# Interface edits to a nanobody against an XVIPCD domain

The target is an XVIPCD domain-containing protein from Xanthomonas albilineans.

Target sequence: HPDHALNQSIRAQVERLHTRNGICPTNKTLDHLTASVALNARESGLARVDQLHFNADKSAILAERKSDGFDFLPRFSSTNIQQAMQTPPEQAYQQMAAETQRQADAQQMIQQQMAQSRQGPSQGR

Starting nanobody, numbered sequentially: QVKLEESGGGLVQAGGSLRLSCAASGRTSSGVMDGWFRQTPGKERELVAAINKFIPLTHYADSVKGRFTISRDNAKSTVYLQMNSLKPEDTAVYYCAAISGLGEVKYWGPGTQVTVSS

Structure prediction before any mutation:
């Protein structure tokens, strides 16, 4: 399942982010933050999360996809920590799975339209 | 809607310095990064520098690394571009930009001309 690998990576990163900052997170904190960070990353179109950051007052976590040869700018999603702790992880994962499906359906429609264009002008209108 | 206004452009001799400012007004929920782009006639706008609004991360085009510094004053909702060791090839219209987490420019400023004479 494509979301499983992303979720595992994010969980490890949430734990490391906390421990690097001298915080010992509970399993509840890890579960809630992982789910909301993963959802927000998917909704922002991040295929991977390269690094997590706290903002200055530790009220939010930013997920960074670093720039590369195809995107000049890094990309970010933001997760409010208080809101994440109030959002059940199962709800966030259900919303993430729905978003993943929407992205897959959109890609399939693009591929079908490209195939129709190659079949001839009358099918392209 | 966010309104961006640049200032600080002008004419400067090669080797000189300028400091550009970009003041933002309006609703502040518009983006994750602020940036500076530049454009010469006949070319596309190119990224010069970007700074994250929430964490201390900056990004620079290779052509300006070590010479330009982007910074932000959160209290004034203002972004700065300090341009040192200016070269004639830095001549361009400089645009301030509000950038989403997806890397999309949400708002552009009107631009300010920087001209570097030899």
């Amino acid at each position: 399942h494509p979301d499983h690998a992303l979720n595992q990576s994010i969980r490890a990163q949430v734990e490391r982010l906390h421990t690097r900052n001298g915080i010992c997170p509970t399993n509840k904190t890890l579960d809630h933050l992982t789910a909301s960070v993963a959802l927000n990353a998917r909704e922002s179109g991040l295929a991977r999360v390269d690094q997590l950051h706290f903002n200055a007052d530790k009220s939010a976590i930013l997920a960074e996809r670093k720039s590369d040869g195809f995107d000049f700018l890094p990309r970010f999603s933001s997760t409010n920590i208080q809101q994440a702790m109030q959002t059940p992880p199962e709800q966030a994962y259900q919303q993430m799975a729905a978003e993943t499906q929407r992205q897959a359906d959109a890609q399939q429609m693009i591929q079908q339209q490209m195939a129709q264009s190659r079949q001839g002008p009358s099918q392209g209108r | 809607q966010v309104k961006l206004e640049e200032s600080g452009g002008g004419l400067v001799q090669a080797g000189g310095s300028l400091r550009l400012s970009c003041a933002a007004s309006g609703r502040t929920s518009s983006g994750v990064m602020d940036g500076w782009f530049r454009q010469t006639p006949g070319k596309e706008r190119e990224l010069v520098a970007a700074i994250n609004k929430f964490i201390p991360l900056t990004h620079y085009a290779d052509s300006v690394k070590g010479r330009f510094t982007i910074s932000r004053d959160n209290a004034k909702s203002t972004v700065y571009l300090q341009m040192n060791s200016l070269k004639p090839e830095d001549t361009a219209v400089y645009y301030c930009a509000a950038i989403s987490g997806l890397g999309e420019v949400k708002y552009w400023g009107p631009g300010t001309q920087v001209t570097v004479s030899s």

All structures and outcomes here are a model's predictions, not laboratory measurements.

## Round 1

Changing Met33 to Val in CDR1 and Ile99 to Met in CDR3 is predicted to be damaging. In the starting design, Met33 rests against target Pro74 and Phe76, and Ile99 against target Leu73. The model cannot place the variant reliably, and either edit may disturb this hydrophobic fit.

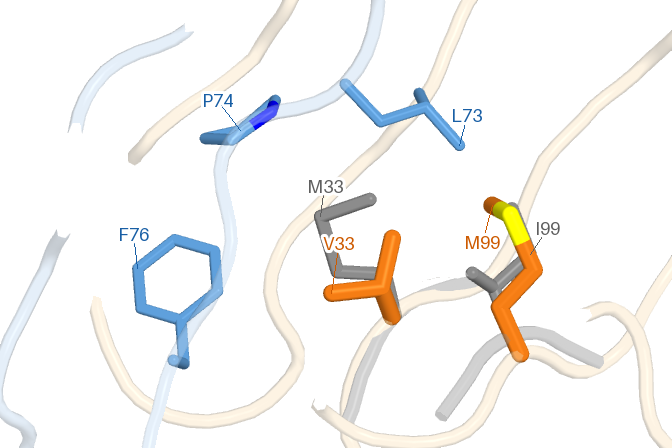
Met33 to Val and Ile99 to Met, overlaid on the earlier pose, with old side chains gray, new ones orange, and target Leu73, Pro74 and Phe76 blue. Each close-up shows one of several predicted models, with close polar atoms joined by dashes; only those that persist from model to model count as bonds in the text.

## Round 2

Val32 to Ser, Leu57 to Phe and Gly101 to Arg together give a predicted loss. All three original residues meet target Phe76: Val32 and Leu57 through side-chain packing, Gly101 through a hydrogen bond between backbones. No dependable arrangement emerges for the variant, and the effects cannot be separated.

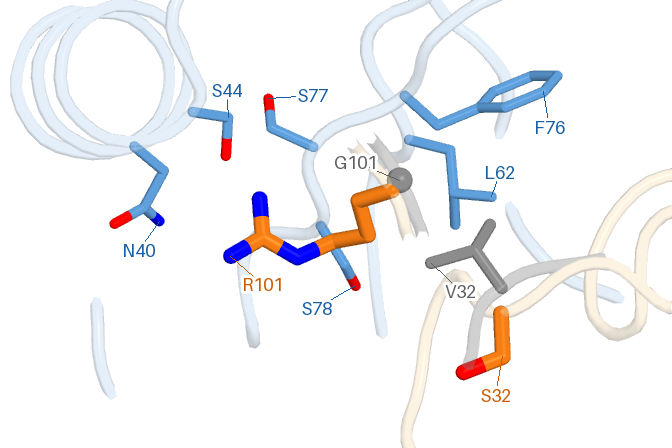
Gly101 to Arg and Val32 to Ser, overlaid on the earlier pose near target Ser44, Leu62 and Phe76.

## Round 3

Val32 to Ser alone makes the nanobody less likely to bind, by the model. Its position on the target becomes uncertain, probably because a small polar serine cannot replace valine's nonpolar contact with the ring of target Phe76.

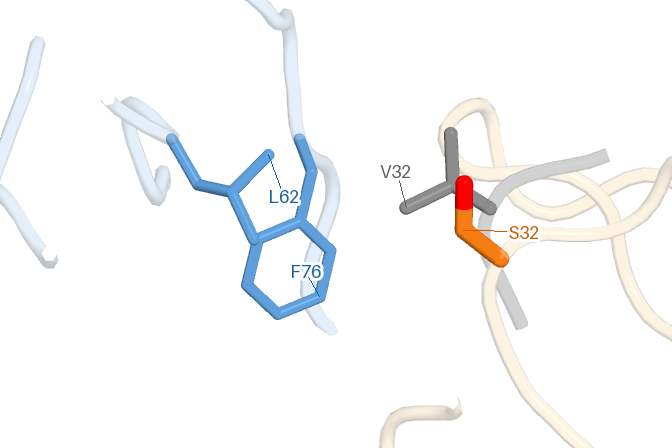
Val32 to Ser beside target Leu62 and Phe76.

## Round 4

With His59 changed to Asp in CDR2, the nanobody is expected to be a weaker binder. Histidine lies against target Pro74, whereas the variant has no reliable placement. Losing the ring, or adding negative charge near target Glu64, may be responsible.

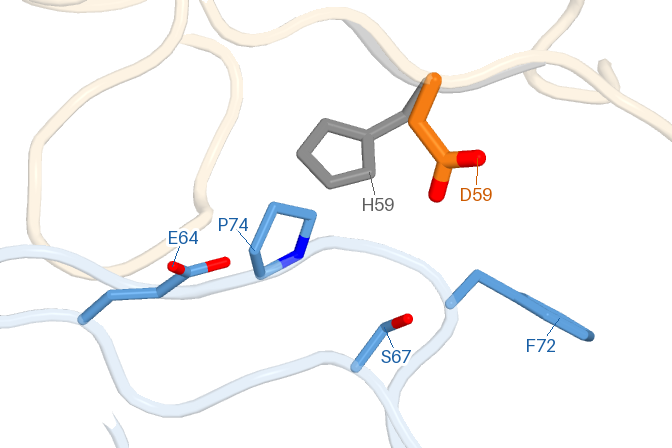
His59 to Asp, overlaid on the earlier pose near target Glu64 and Pro74.

## Round 5

Combining Phe54 to Leu, Ile55 to Tyr and Leu102 to His is predicted to be damaging. Originally, Phe54 and Ile55 cover target Leu62, while Leu102 touches target Ser44 and makes a backbone hydrogen bond to target Arg75. The new complex is too uncertain to show which edit matters.

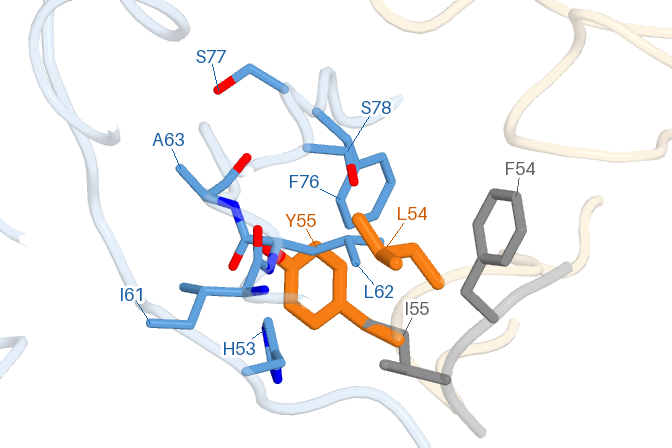
Ile55 to Tyr and Phe54 to Leu, overlaid on the earlier pose near target His53, Leu62 and Phe76.

## Round 6

Ile55 to Phe is a predicted loss, so the starting nanobody remains the best design so far. Isoleucine fits against His53 and Leu62 on the target's strands, and with phenylalanine the model finds no convincing fit. Together with the tyrosine of round 5, this suggests that an aromatic ring is too bulky here.

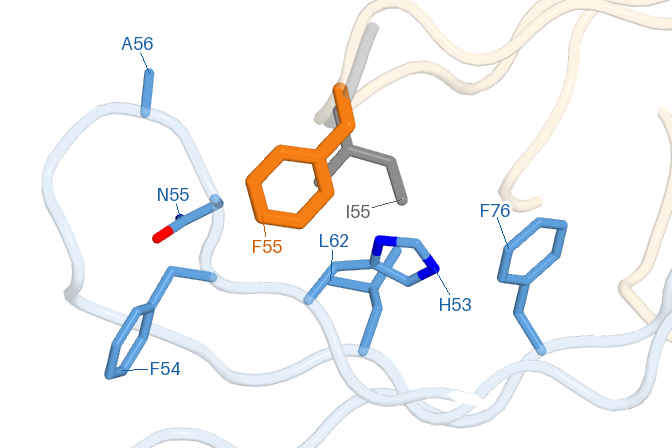
Ile55 to Phe, overlaid on the earlier pose near target His53 and Leu62.

## Round 7

Changing Leu57 to Gln in CDR2 brings a large predicted gain, and the edit is carried forward. Leucine's packing against target His53 and Phe76 gives way to a hydrogen bond with target Glu64. Elsewhere, binder Ile55 now reaches target Phe76, and binder His59 reaches target Leu73. A neutral amide plausibly suits this spot because it can donate a hydrogen bond to the carboxylate, which leucine's side chain cannot.

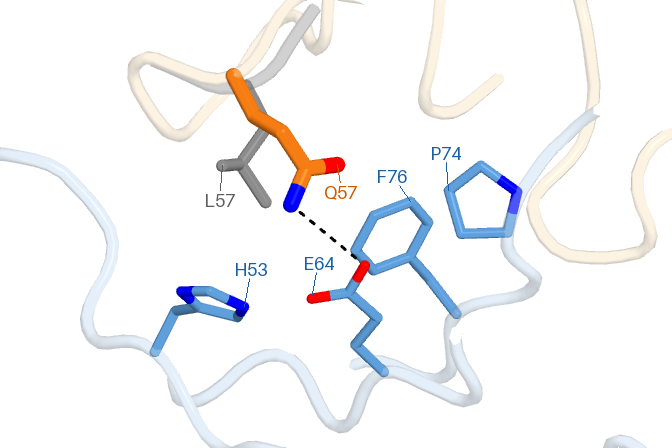
Leu57 to Gln among target His53, Glu64, Pro74 and Phe76.

## Round 8

Val32 to Ala, His59 to Thr and Gly103 to Asp make the Gln57 design far less likely to bind, by the model. Beforehand, Val32 contacts target Phe76, His59 contacts target Leu73 and Pro74, and Gly103 only grazes target Arg75. The variant cannot be placed with confidence. Shrinking two packing side chains is a plausible cause, although the aspartate may contribute.

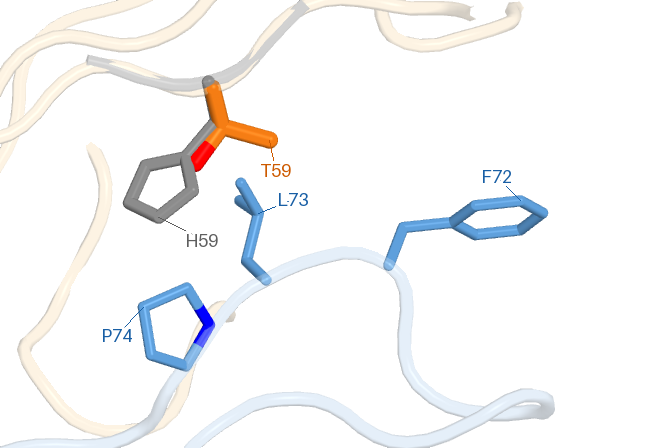
His59 to Thr, overlaid on the earlier pose near target Phe72, Leu73 and Pro74.

## Round 9

Gly101 to Tyr with Gly103 to Tyr produces a large predicted loss. The backbone of Gly101 bonds to that of target Phe76, and Gly103 sits at the fringe of target Arg75. The new contacts are unresolved, but two large rings may obstruct this close approach of CDR3.

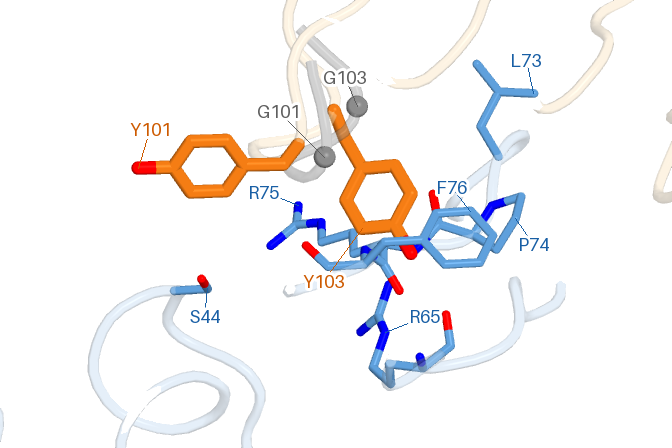
Gly101 to Tyr and Gly103 to Tyr, overlaid on the earlier pose near target Arg75 and Phe76.

## Round 10

Ile99 to Leu is expected to give a much weaker binder. Isoleucine leans on Leu73 in a target loop, and the variant finds no settled position. Since the two side chains match in size, the location of the branch seems to matter.

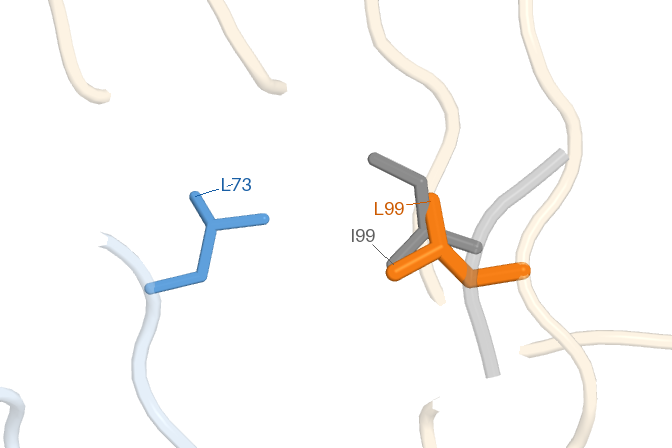
Ile99 to Leu, overlaid on the earlier pose beside target Leu73.

## Round 11

Gly31 to Ile, Val32 to Phe and Leu102 to Asn are jointly predicted to be advantageous, and all three enter the best design so far. Where valine meets only target Phe76, Phe32 spreads across target Leu62, Phe76, Ser77 and Ser78. Binder position 31 makes no lasting contact before or after. Asn102 keeps the backbone hydrogen bond to target Arg75 but gives up target Ser44, and binder Ile55 loses target Phe76. The ring's wider coverage of the strands is the likeliest explanation, though no variant isolates it.

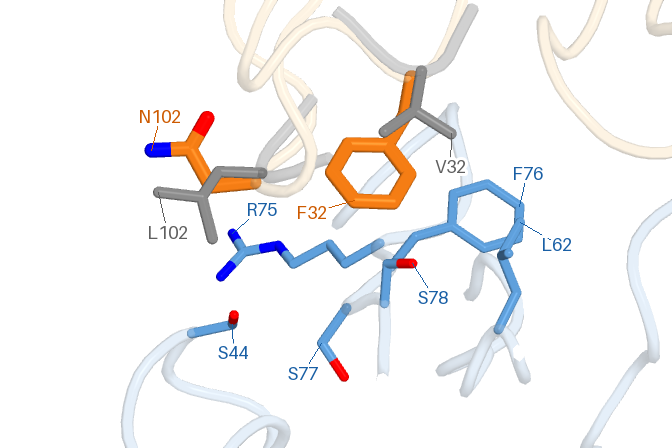
Val32 to Phe and Leu102 to Asn, with target Ser44, Leu62 and Arg75 through Ser78.

## Round 12

Ser30 to Gly with Gln57 to Lys yields a predicted loss. Binder position 30 has no stable contact in either form. Lys57 replaces the hydrogen bond to target Glu64 with packing and a salt bridge, and binder Asn52 gains contact with target Phe76. These contacts do not explain the result, though the salt bridge may fail to repay the cost of stripping water from two charges.

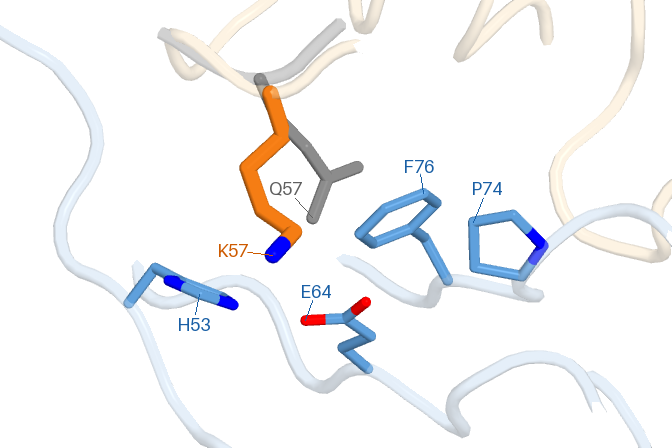
Gln57 to Lys among target His53, Glu64, Pro74 and Phe76.

## Round 13

Ser29 to Phe is predicted to be tolerated, with essentially no change, and is not kept. Neither side chain at this CDR1 position engages the target consistently, which fits the neutral result.

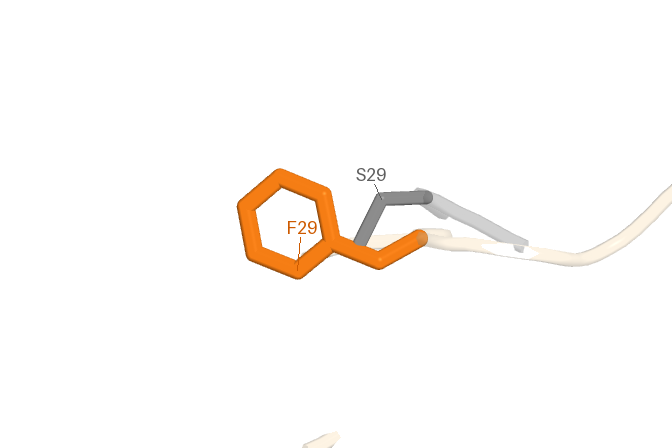
Ser29 to Phe, with no target residue near enough to draw.

## Round 14

Ile99 to Leu, now in the design carrying Phe32, is predicted to be damaging. Leucine only brushes target Leu73, where isoleucine packs against it, and a new contact between binder Ala50 and that same residue apparently does not compensate. Losses in two backgrounds suggest a preference for isoleucine's shape.

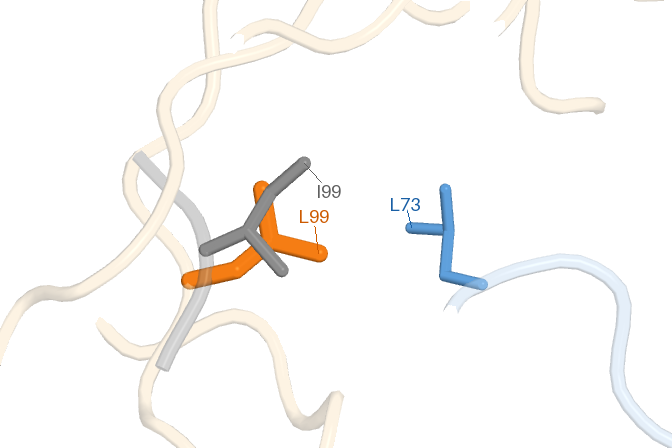
Ile99 to Leu beside target Leu73.

## Round 15

Ser30 to Gly with Val105 to Pro makes the nanobody more likely to bind, by the model, and both edits are kept. Neither position holds a contact with the target before or after. Binder Ala50 gains packing against target Leu73, but that also accompanies the loss in round 14, so the contacts leave the gain unexplained. An indirect effect on loop shape is possible.

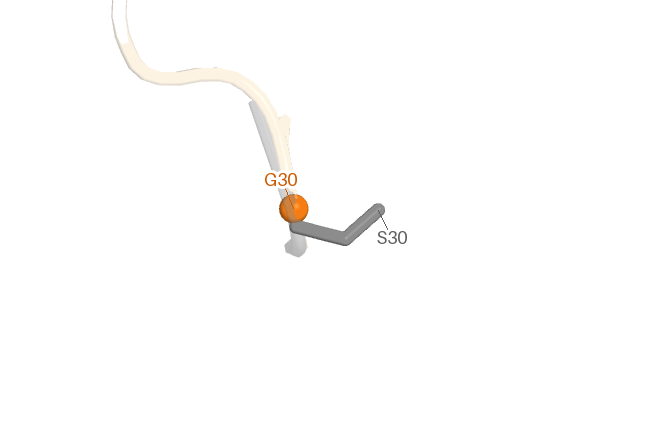
Ser30 to Gly, with no target residue near enough to draw.

## The resulting design and what the target favors

The best design overall comes from round 15 and carries Ser30 to Gly, Gly31 to Ile, Val32 to Phe, Leu57 to Gln, Leu102 to Asn and Val105 to Pro. Its interface is modelled with confidence, and it is expected to be a much stronger binder than the starting nanobody.

Final sequence: QVKLEESGGGLVQAGGSLRLSCAASGRTSGIFMDGWFRQTPGKERELVAAINKFIPQTHYADSVKGRFTISRDNAKSTVYLQMNSLKPEDTAVYYCAAISGNGEPKYWGPGTQVTVSS

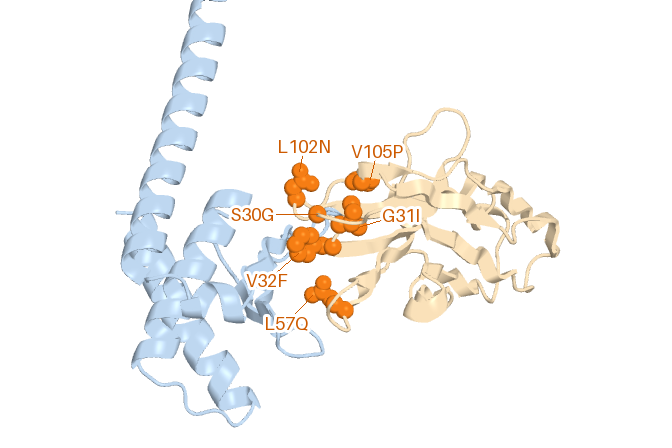
The final complex, with the target pale blue, the binder pale orange and side chains that differ from the start as orange spheres.

The predictions favor largely hydrophobic coverage of two neighboring target surfaces. On the strands, target His53, Leu62 and Phe76 are covered by the binder's aromatic Phe32 and Phe54 and its aliphatic Met33 and Ile55. In the loop, target Leu73 is surrounded by binder Met33, Leu47, Ala50, His59 and Ile99, with Met33 and His59 also covering target Pro74. Hydrogen bonds complement this packing, from the neutral amide of binder Gln57 to target Glu64 and between the backbones of binder Gly101 and target Phe76.

On the binder, the predictions argue against serine at 32, phenylalanine at 55, aspartate at 59 and leucine at 57 or 99. Lysine at 57 and bulky replacements for Gly101 also look unfavorable, although that evidence comes only from combined edits.